User: A tryptophan lies among charged and polar residues in a patch of strands and loops on beta-L-arabinobiosidase (HypBA2) from Bifidobacterium longum subsp. longum. What does an antibody Fv need to fit there?

Target, possibly one domain of the enzyme: TNVDSASKSTTNVAKDADVTGTTYAEKDTNYPAKNAVDGKTVMESFWGTKGSENKTDTLNIKFKDGKQKIDDIRLYFYQSSSSQTISGYAEPANYKLEYQKDDGTWAPIADQVRTPNYAGANYNRIQFTPVETTTIRVTFTPQAGMAVGVKEIEAYNT

Starting Fv: VH: QVQLVQSGAEVKKPGASVKVSCKAFGYTFTGHYLHWVRQAPGQGLEWVGWINPNSGDTNYAQKFQGRVTMTRDTSISTAYMELSRLRSDDTAVYYCARVRWGYDAFDIWGQGTMVTVSS VL: DIQMTQSPSSVSASVGDRVTIACRASQSISSYLNWYQQRPGKAPQLLIYAASSLQSGVPSRFSGSGSGTDFTLTINSLQPEDFATYYCQQSYWTPWTFGGGTKLEIK

Predicted complex (target, then binder):
């Protein structure tokens, strides 16, 4: 068939992705990177950067089914609350989204529409001009004195 | 027309404070971070910090920590930078600038506010 | 902090010349490298974002290249309005930092 039959899917292509390229200090072994792609957005299942000596930490998501067309990323952050607080975690001050080009170099995902337009405590939807890639990465700048927890990252072709 | 319009020039004595305003036009004020950048006469550009106008969260360069306060009033789409305990080496043009998500670049700059600190 | 080293600090050139300005980061900044033009007495204006993408309204004689630590701004066929100071700037992490600038002067 032609390009018009290219897969459009409500399937989260980041689920069970290879996260071994993720960079962070591995001090918080209770909250490994795989928790960000396990399909669960509950408070107990998140990737945590507590104990990291890095100024930023990067979550690397290599899609299990190879190259995908995506235009929609959803990020779910761990948020400290009055009902449950794991000490030292809060949503990031900022996050950067990149995709890997065919030549192996990284490029920012351009023309993003973020809902909300800041790092929201739980759900963040980022829509953009479609890219075709095998791998995305997200680099987080924490709030002062805090670490970042990512409950889930999802990627779609909508 | 998208623009950032800053308050007028200020002359201050050492030890005083200055508060510079930056009013946004033509875009959703809370939809973009605002940064402050300064430039001493004949010198390069120096980053001071940012404010998220939606939440009020800030981040300051370590050099200014303890002397700078960035605030905003969302009802009038205006950001402010206050620098205290001024010294002669704070003499500079102070710019506000808008950041656009994705490529994280300063796509709109205010016209600048000259702050002169002299005895 | 990420240091941005910009060279040359000044260059004399004639209308019609090709000029190349280099910018080096002290550590990888991916493609988060921006270029600004500042005319005397004016605020800086964005020329290039994401290392190589032209900002809307910028003439095609401007181009950017590089990734990681080494970046280049090229101006083909200089025009009289291009005589200004140029700054590179990294936006990878805070504090966001600028190169020292390159003053482009008419010969």
């Amino acid at each position: 068939t032609n390009v018009d039959s290219a897969s459009k899917s409500t399937t989260n292509v980041a689920k069970d992705a290879d996260v071994t390229g993720t960079t962070y200090a591995e001090k918080d072994t209770n909250y490994p990177a795989k928790n960000a792609v396990d399909g669960k957005t509950v408070m107990e299942s998140f990737w945590g950067t507590k104990g990291s000596e890095n100024k930023t930490d990067t979550l690397n998501i290599k899609f299990k089914d190879g190259k995908q067309k995506i235009d929609d990323i959803r990020l779910y952050f761990y948020q400290s609350s009055s009902s449950q607080t794991i000490s030292g975690y809060a949503e990031p001050a900022n996050y950067k989204l990149e995709y890997q080009k065919d030549d192996g170099t990284w490029a920012p995902i351009a023309d993003q529409v973020r809902t909300p337009n800041y790092a929201g405590a739980n759900y963040n939807r980022i829509q953009f001009t479609p890219v075709e890639t095998t791998t995305i990465r997200v680099t987080f700048t924490p709030q002062a004195g805090m670490a970042v927890g990512v409950k889930e990252i999802e990627a779609y072709n909508t | 027309q998208v623009q950032l319009v800053q308050s007028g020039a200020e002359v201050k004595k050492p030890g005083a404070s200055v508060k510079v305003s930056c009013k946004a036009f033509g875009y959703t004020f809370t939809g973009h971070y605002l940064h402050w950048v300064r430039q001493a006469p004949g010198q390069g550009l120096e980053w001071v910090g940012w404010i998220n106008p939606n939440s009020g969260d800030t981040n300051y360069a370590q050099k200014f920590q303890g002397r700078v306060t960035m605030t905003r009033d969302t009802s009038i789409s205006t950001a402010y930078m206050e620098l205290s305990r001024l010294r002669s080496d704070d003499t500079a043009v102070y710019y506000c600038a808008r950041v656009r998500w994705g490529y994280d670049a300063f796509d709109i700059w205010g016209q600048g506010t000259m702050v002169t600190v002299s005895s | 902090d990420i240091q941005m080293t910009q060279s040359p600090s000044s260059v004399s050139a004639s209308v019609g010349d090709r000029v190349t300005i280099a910018c080096r980061a002290s550590q990888s900044i991916s493609s988060y490298l921006n270029w600004y033009q500042q005319r005397p007495g004016k605020a800086p204006q964005l020329l290039i974002y994401a290392a190589s993408s032209l900002q809307s309204g910028v003439p095609s004689r401007f181009s950017g290249s590089g990734s990681g630590t080494d970046f280049t701004l090229t101006i083909n066929s200089l025009q009289p309005e291009d005589f200004a100071t140029y700054y590179c700037q990294q936006s990878y992490w805070t504090p966001w930092t600028f190169g020292g600038g390159t003053k482009l002067e008419i010969k």

Expert: Every structure and effect on binding here comes from computational prediction, with nothing measured. Numbering is sequential along each chain, without an antibody scheme. The starting Fv, our initial running best, has no reliable placement on the target.

User: What do heavy-chain Asn54Tyr and light-chain Trp93Tyr do?

Expert: Neither original residue has dependable contacts. The pair is predicted to be neutral, leaving the Fv equally unsettled, and is not kept.

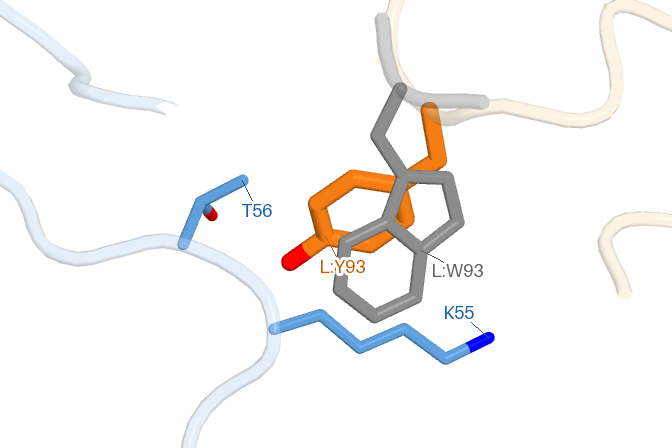
Light-chain Trp93Tyr near target Lys55 and Thr56, with the old side chain gray, the new one orange and target residues blue. Here and below, any dashes link polar atoms that lie close in one sampled model; a bond that most other predictions lack is treated as absent in the text.

User: And light-chain Trp93Tyr with Trp96Tyr?

Expert: These shrink two CDR-L3 rings that have no assignable partners. The modelled interface stays just as poor, so the start remains the running best.

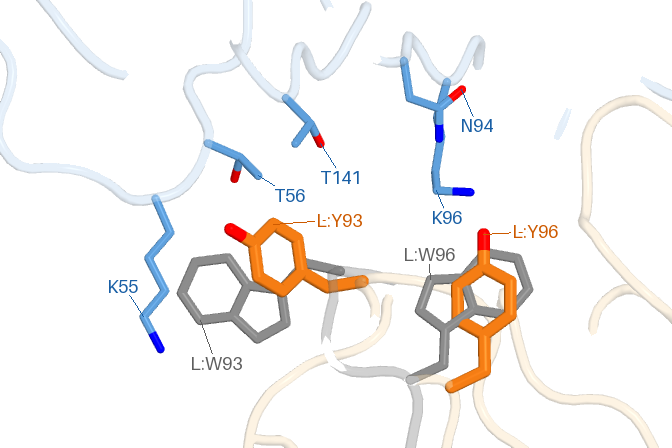
Light-chain Trp93Tyr and Trp96Tyr with target Lys55, Thr56, Asn94, Lys96 and Thr141.

User: What about heavy-chain Gly31Ser with light-chain Tyr92Trp?

Expert: The old residues, in CDR-H1 and CDR-L3, likewise lack defined contacts. The modelled interface improves greatly, making this the running best. Light-chain Trp92 rests against target Lys96 and Thr139, while heavy-chain Ser31 grazes target Asn117. The broad indole plausibly covers the lysine's hydrocarbon stem better than tyrosine does, though this variant cannot separate the two mutations.

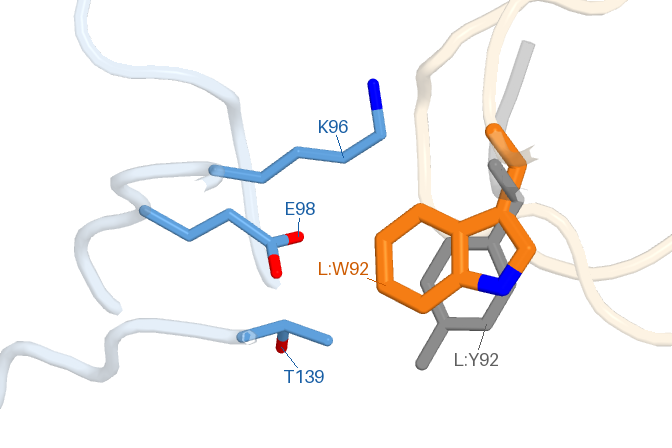
Light-chain Tyr92Trp with target Lys96, Glu98 and Thr139.

User: How do heavy-chain Ser31Leu and light-chain Ser30Val fare?

Expert: Heavy-chain Ser31 brushes target Asn117, and light-chain Ser30, in CDR-L1, hydrogen-bonds to target Glu98. The pair is predicted to destabilize the complex severely and is dropped. The Fv no longer docks convincingly. Valine cannot replace the hydroxyl's bond to the carboxylate, and leucine may crowd the asparagine, so either could be responsible.

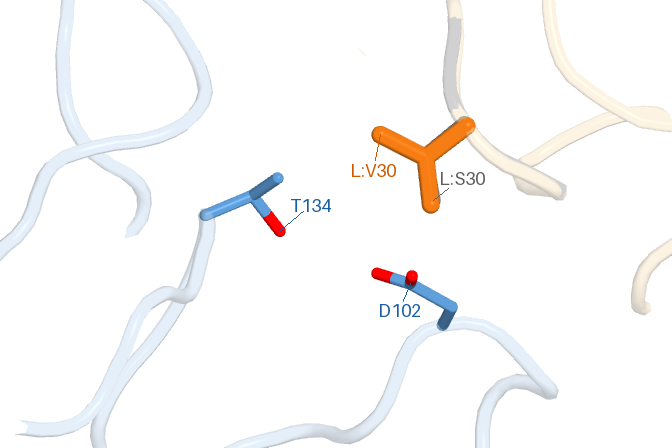
Light-chain Ser30Val with target Asp102 and Thr134, the earlier binder overlaid on the new pose.

User: Suppose heavy-chain Ser31Gly comes with light-chain Trp92Tyr and Trp93Glu?

Expert: Heavy-chain Ser31 skims target Asn117, light-chain Trp92 covers target Lys96 and Thr139, and light-chain Trp93 leans on target Lys55. The predicted effect is probably negative, so the running best stands. The glycine's backbone hydrogen-bonds to Asn117, but the tyrosine only just reaches Lys96, and the glutamate finds no lasting partner. Lost aromatic packing is a likely cost.

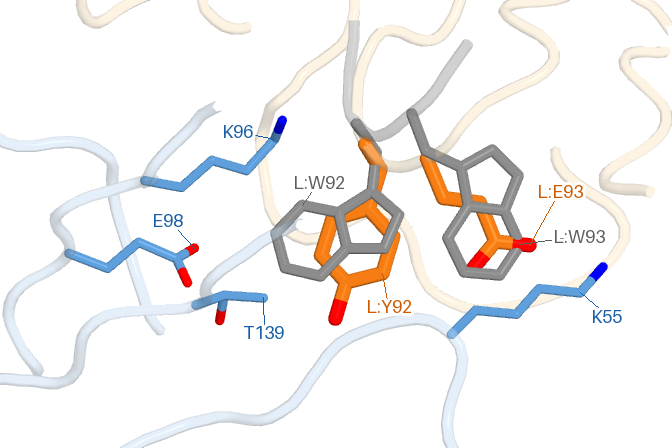
Light-chain Trp92Tyr and Trp93Glu with target Lys55, Lys96, Glu98 and Thr139.

User: And heavy-chain Ser31Gly with light-chain Trp93Tyr?

Expert: Again, the serine lightly touches target Asn117 and the tryptophan lies against target Lys55. This variant is predicted to be beneficial and becomes the running best. Heavy-chain Gly31 makes its backbone bond to Asn117, and light-chain Tyr93 contacts both target Lys55 and Thr56. The smaller, more polar ring may suit that loop, although it rescued neither earlier variant that lacked light-chain Trp92.

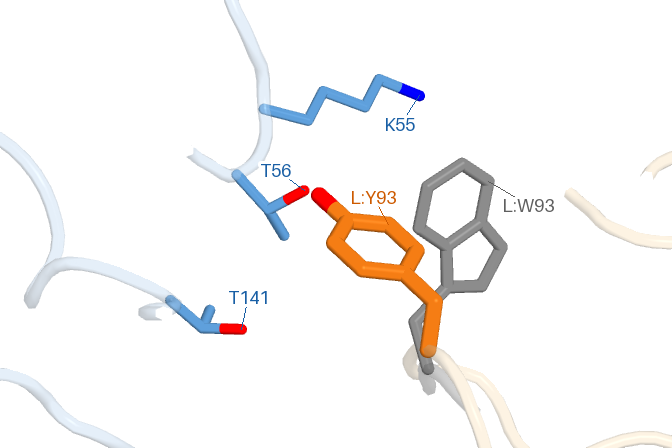
Light-chain Trp93Tyr with target Lys55, Thr56 and Thr141.

User: What happens with heavy-chain Arg100Lys and light-chain Trp92Tyr?

Expert: The arginine, in CDR-H3, forms a salt bridge with target Asp111, and the tryptophan now spans target Lys96, Glu98 and Thr139. The modelled interface deteriorates sharply, leaving no trustworthy pose, and neither mutation is kept. Lysine preserves the charge but not arginine's reach or geometry, which may compound the loss of the indole.

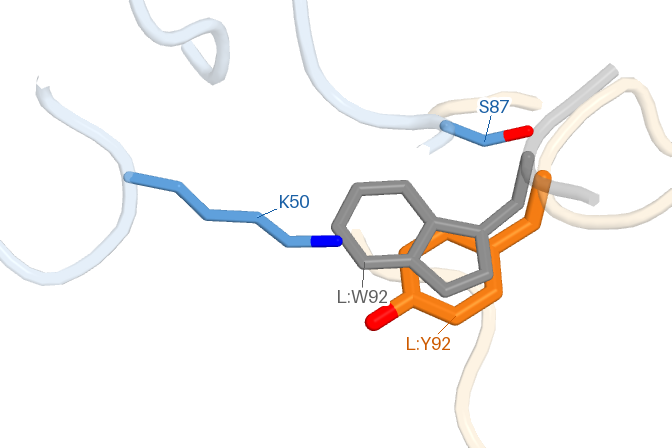
Light-chain Trp92Tyr with target Lys50 and Ser87, the earlier binder overlaid on the new pose.

User: What if light-chain Trp92Tyr accompanies heavy-chain Asn54Arg?

Expert: The asparagine, in CDR-H2, has no consistent contact, while the tryptophan covers target Lys96, Glu98 and Thr139. The pair is predicted to be strongly deleterious and is discarded. The Fv loses its defined position. Suspicion falls on the smaller ring, though a bulky, charged arginine could do its own harm.

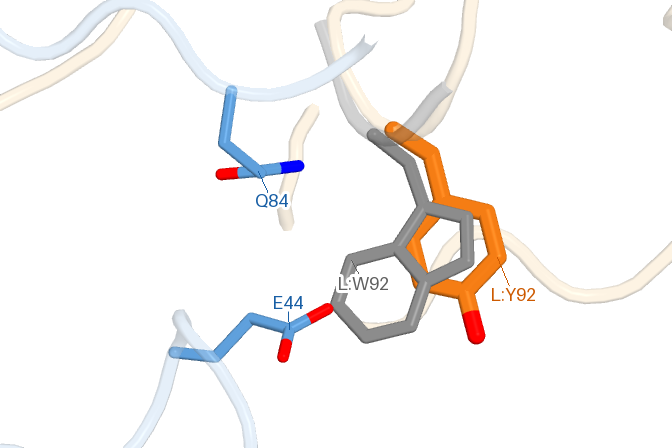
Light-chain Trp92Tyr with target Glu44 and Gln84, the earlier binder overlaid on the new pose.

User: And light-chain Ala50Asp together with Trp92Tyr?

Expert: The alanine, in CDR-L2, sits against target Pro108, and the tryptophan has the same partners as before. The predicted effect is strongly negative, and the running best is unchanged. No reliable pose emerges. A carboxylate probably suits the nonpolar proline poorly. Every variant that removes light-chain Trp92 appears to suffer, but each also carries another mutation.

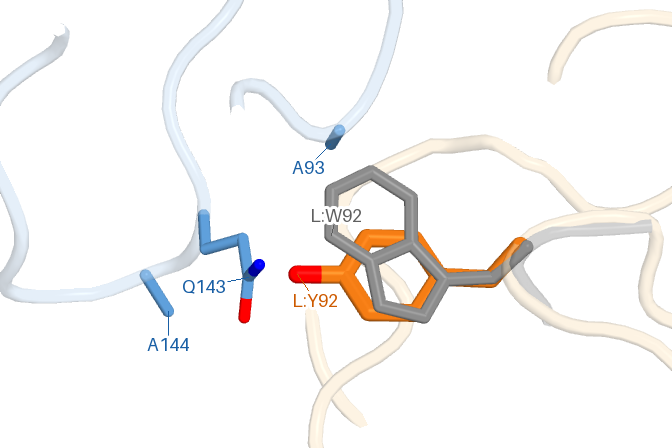
Light-chain Trp92Tyr with target Ala93, Gln143 and Ala144, the earlier binder overlaid on the new pose.

User: How about heavy-chain Asp57Asn with light-chain Tyr93Thr and Thr94Tyr?

Expert: Of these, only light-chain Tyr93 steadily engages the target, at Lys55 and Thr56. The variant is predicted to stabilize the complex and takes over as the running best. Heavy-chain Asn57, in CDR-H2, hydrogen-bonds to target Gln143. Light-chain Thr93 keeps only faint contact, but light-chain Tyr94 bonds through its backbone to target Lys55 and lies against target Thr141.

Elsewhere, heavy-chain Tyr33 and Trp50 settle onto target Ala93 and heavy-chain Tyr103 onto target Pro108, while heavy-chain Arg100 loses its salt bridge. Shifting the ring along CDR-L3 and adding an amide may together seat the Fv better.

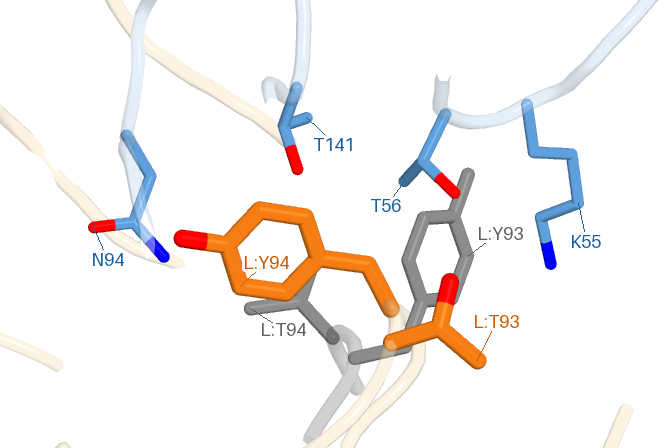
Light-chain Tyr93Thr and Thr94Tyr with target Lys55, Thr56, Asn94 and Thr141.

User: What comes of heavy-chain Arg100Tyr plus light-chain Gln27Glu, Ser53Arg and Trp96Tyr?

Expert: None of the outgoing residues now holds a steady target contact. The modelled interface improves, and all four mutations join the running best. Light-chain Arg53, in CDR-L2, forms a salt bridge with target Asp111, light-chain Tyr96 grazes target Asn94 and Lys96, and the other two remain unengaged.

Light-chain Trp92 gains a backbone hydrogen bond to target Lys96, and light-chain Tyr94 bonds to target Asn94. Heavy-chain Asp104 loses its links to both, and heavy-chain Tyr103 leaves target Ala110. Pairing Asp111 with a positive charge again is a plausible explanation, but no mutation is isolated.

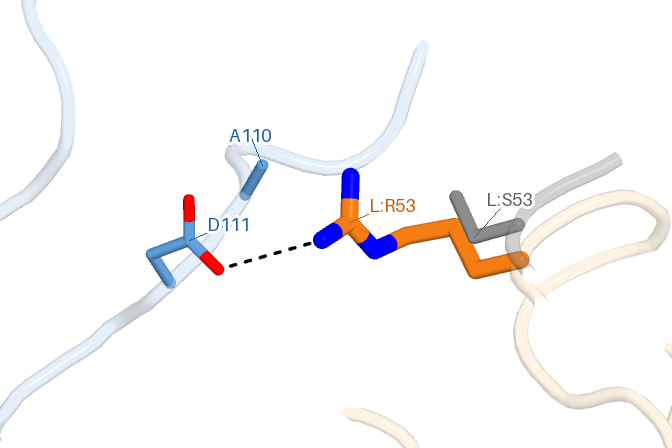
Light-chain Ser53Arg with target Ala110 and Asp111.

User: What does heavy-chain Gly31Ser do alone?

Expert: The glycine's backbone hydrogen-bonds to target Asn117. The mutation is predicted to be neutral, so glycine stays. Serine makes the same bond, which needs no side chain. This suggests that the earlier gains involving this position owed more to the accompanying light-chain mutations.

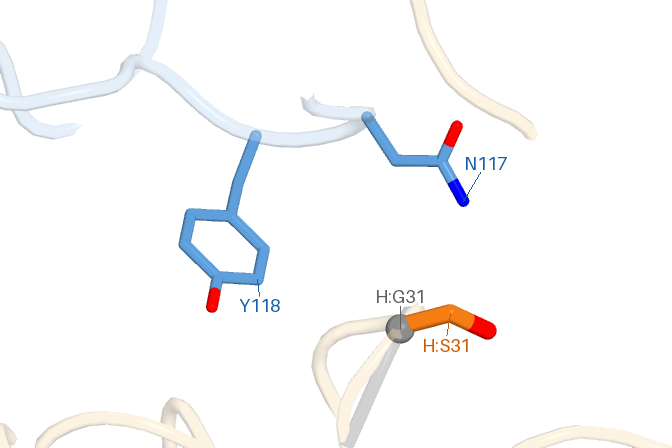
Heavy-chain Gly31Ser with target Asn117 and Tyr118.

User: And heavy-chain His32Tyr, Asn52His and Trp101His?

Expert: Heavy-chain His32 brushes target Asn117, heavy-chain Asn52 brushes target Tyr118, and heavy-chain Trp101 presses against Asn117. The modelled interface is about as good as before, and the mutations are not adopted. Heavy-chain Tyr32 has no stable contact, but heavy-chain His52 hydrogen-bonds to Asn117 and nestles against it and Tyr118. Heavy-chain His101 lies along target Gln112, Val113 and Arg114, bonding to the arginine.

Nearby, hydrogen bonds form to target Asn117 and Ala119, while those to target Ala93 and Tyr118 disappear, along with heavy-chain Trp50's packing. The gains and losses may simply cancel.

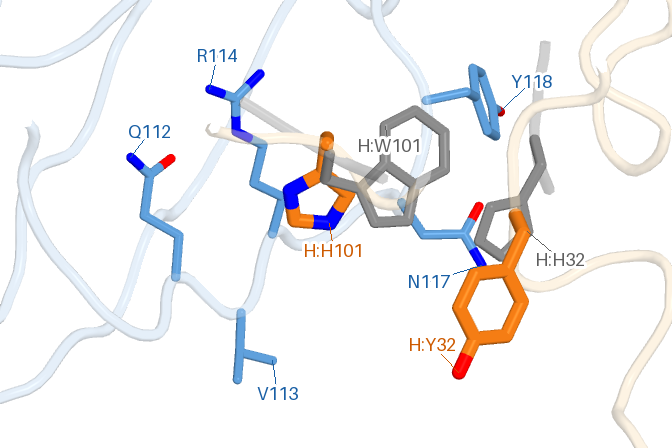
Heavy-chain Trp101His and His32Tyr with target Gln112, Val113, Arg114, Asn117 and Tyr118.

User: What about heavy-chain Leu34Met with Trp101His?

Expert: The leucine, in CDR-H1, has no persistent target contact, and the tryptophan rests on target Asn117. The predicted effect is probably negative, so neither is kept. The histidine still meets Asn117, the methionine stays unengaged, and heavy-chain His32 gains a hydrogen bond to Asn117. These contacts do not explain a decline.

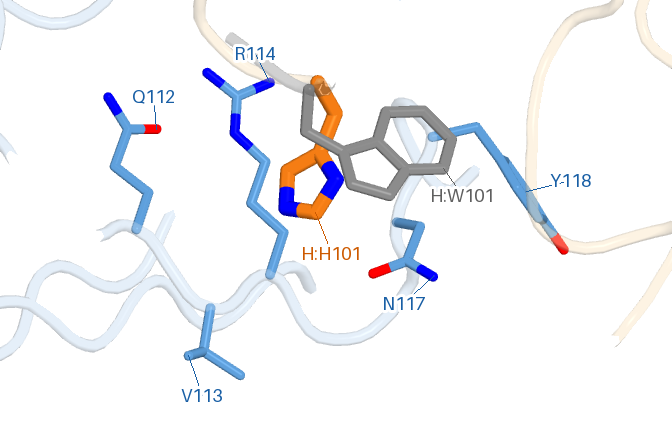
Heavy-chain Trp101His with target Gln112, Val113, Arg114, Asn117 and Tyr118.

User: Which design is best overall?

Expert: It is the one carrying heavy-chain Asp57Asn and Arg100Tyr with light-chain Gln27Glu, Ser53Arg, Tyr92Trp, Trp93Thr, Thr94Tyr and Trp96Tyr. Its interface is confidently predicted and far better than that of the start.

Final Fv: VH: QVQLVQSGAEVKKPGASVKVSCKAFGYTFTGHYLHWVRQAPGQGLEWVGWINPNSGNTNYAQKFQGRVTMTRDTSISTAYMELSRLRSDDTAVYYCARVYWGYDAFDIWGQGTMVTVSS VL: DIQMTQSPSSVSASVGDRVTIACRASESISSYLNWYQQRPGKAPQLLIYAASRLQSGVPSRFSGSGSGTDFTLTINSLQPEDFATYYCQQSWTYPYTFGGGTKLEIK

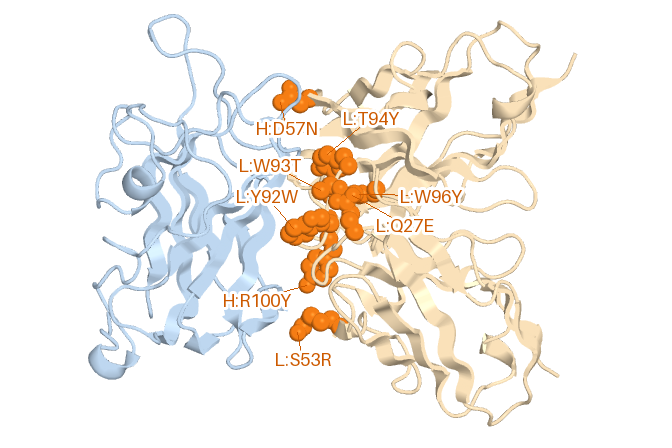
The whole final complex, with the target pale blue, the binder pale orange and side chains that differ from the start as orange spheres.

User: So what does this target want from a binder?

Expert: The predictions favor aromatic cover over its strands, with polar bonds around it. Light-chain Trp92 and Tyr32 lie across target Lys96 and Glu98, light-chain Ser30 offers Glu98 a hydroxyl, and light-chain Tyr94 links target Lys55, Asn94 and Thr141. Heavy-chain Tyr103 covers target Pro108, and light-chain Arg53 supplies a positive charge for target Asp111.

Heavy-chain Tyr33, Trp50 and Trp101 provide rings for target Tyr118, Ala93 and Asn117, while the amides of heavy-chain Asn54 and Asn57 suit target Tyr118 and Gln143. Heavy-chain position 31 accepts glycine or serine.

With the caveat that these mutations came in combinations, the predictions argue against shrinking light-chain Trp92, removing the hydroxyl of light-chain Ser30, placing an acid beside target Pro108, or adding hydrophobic bulk at heavy-chain position 31.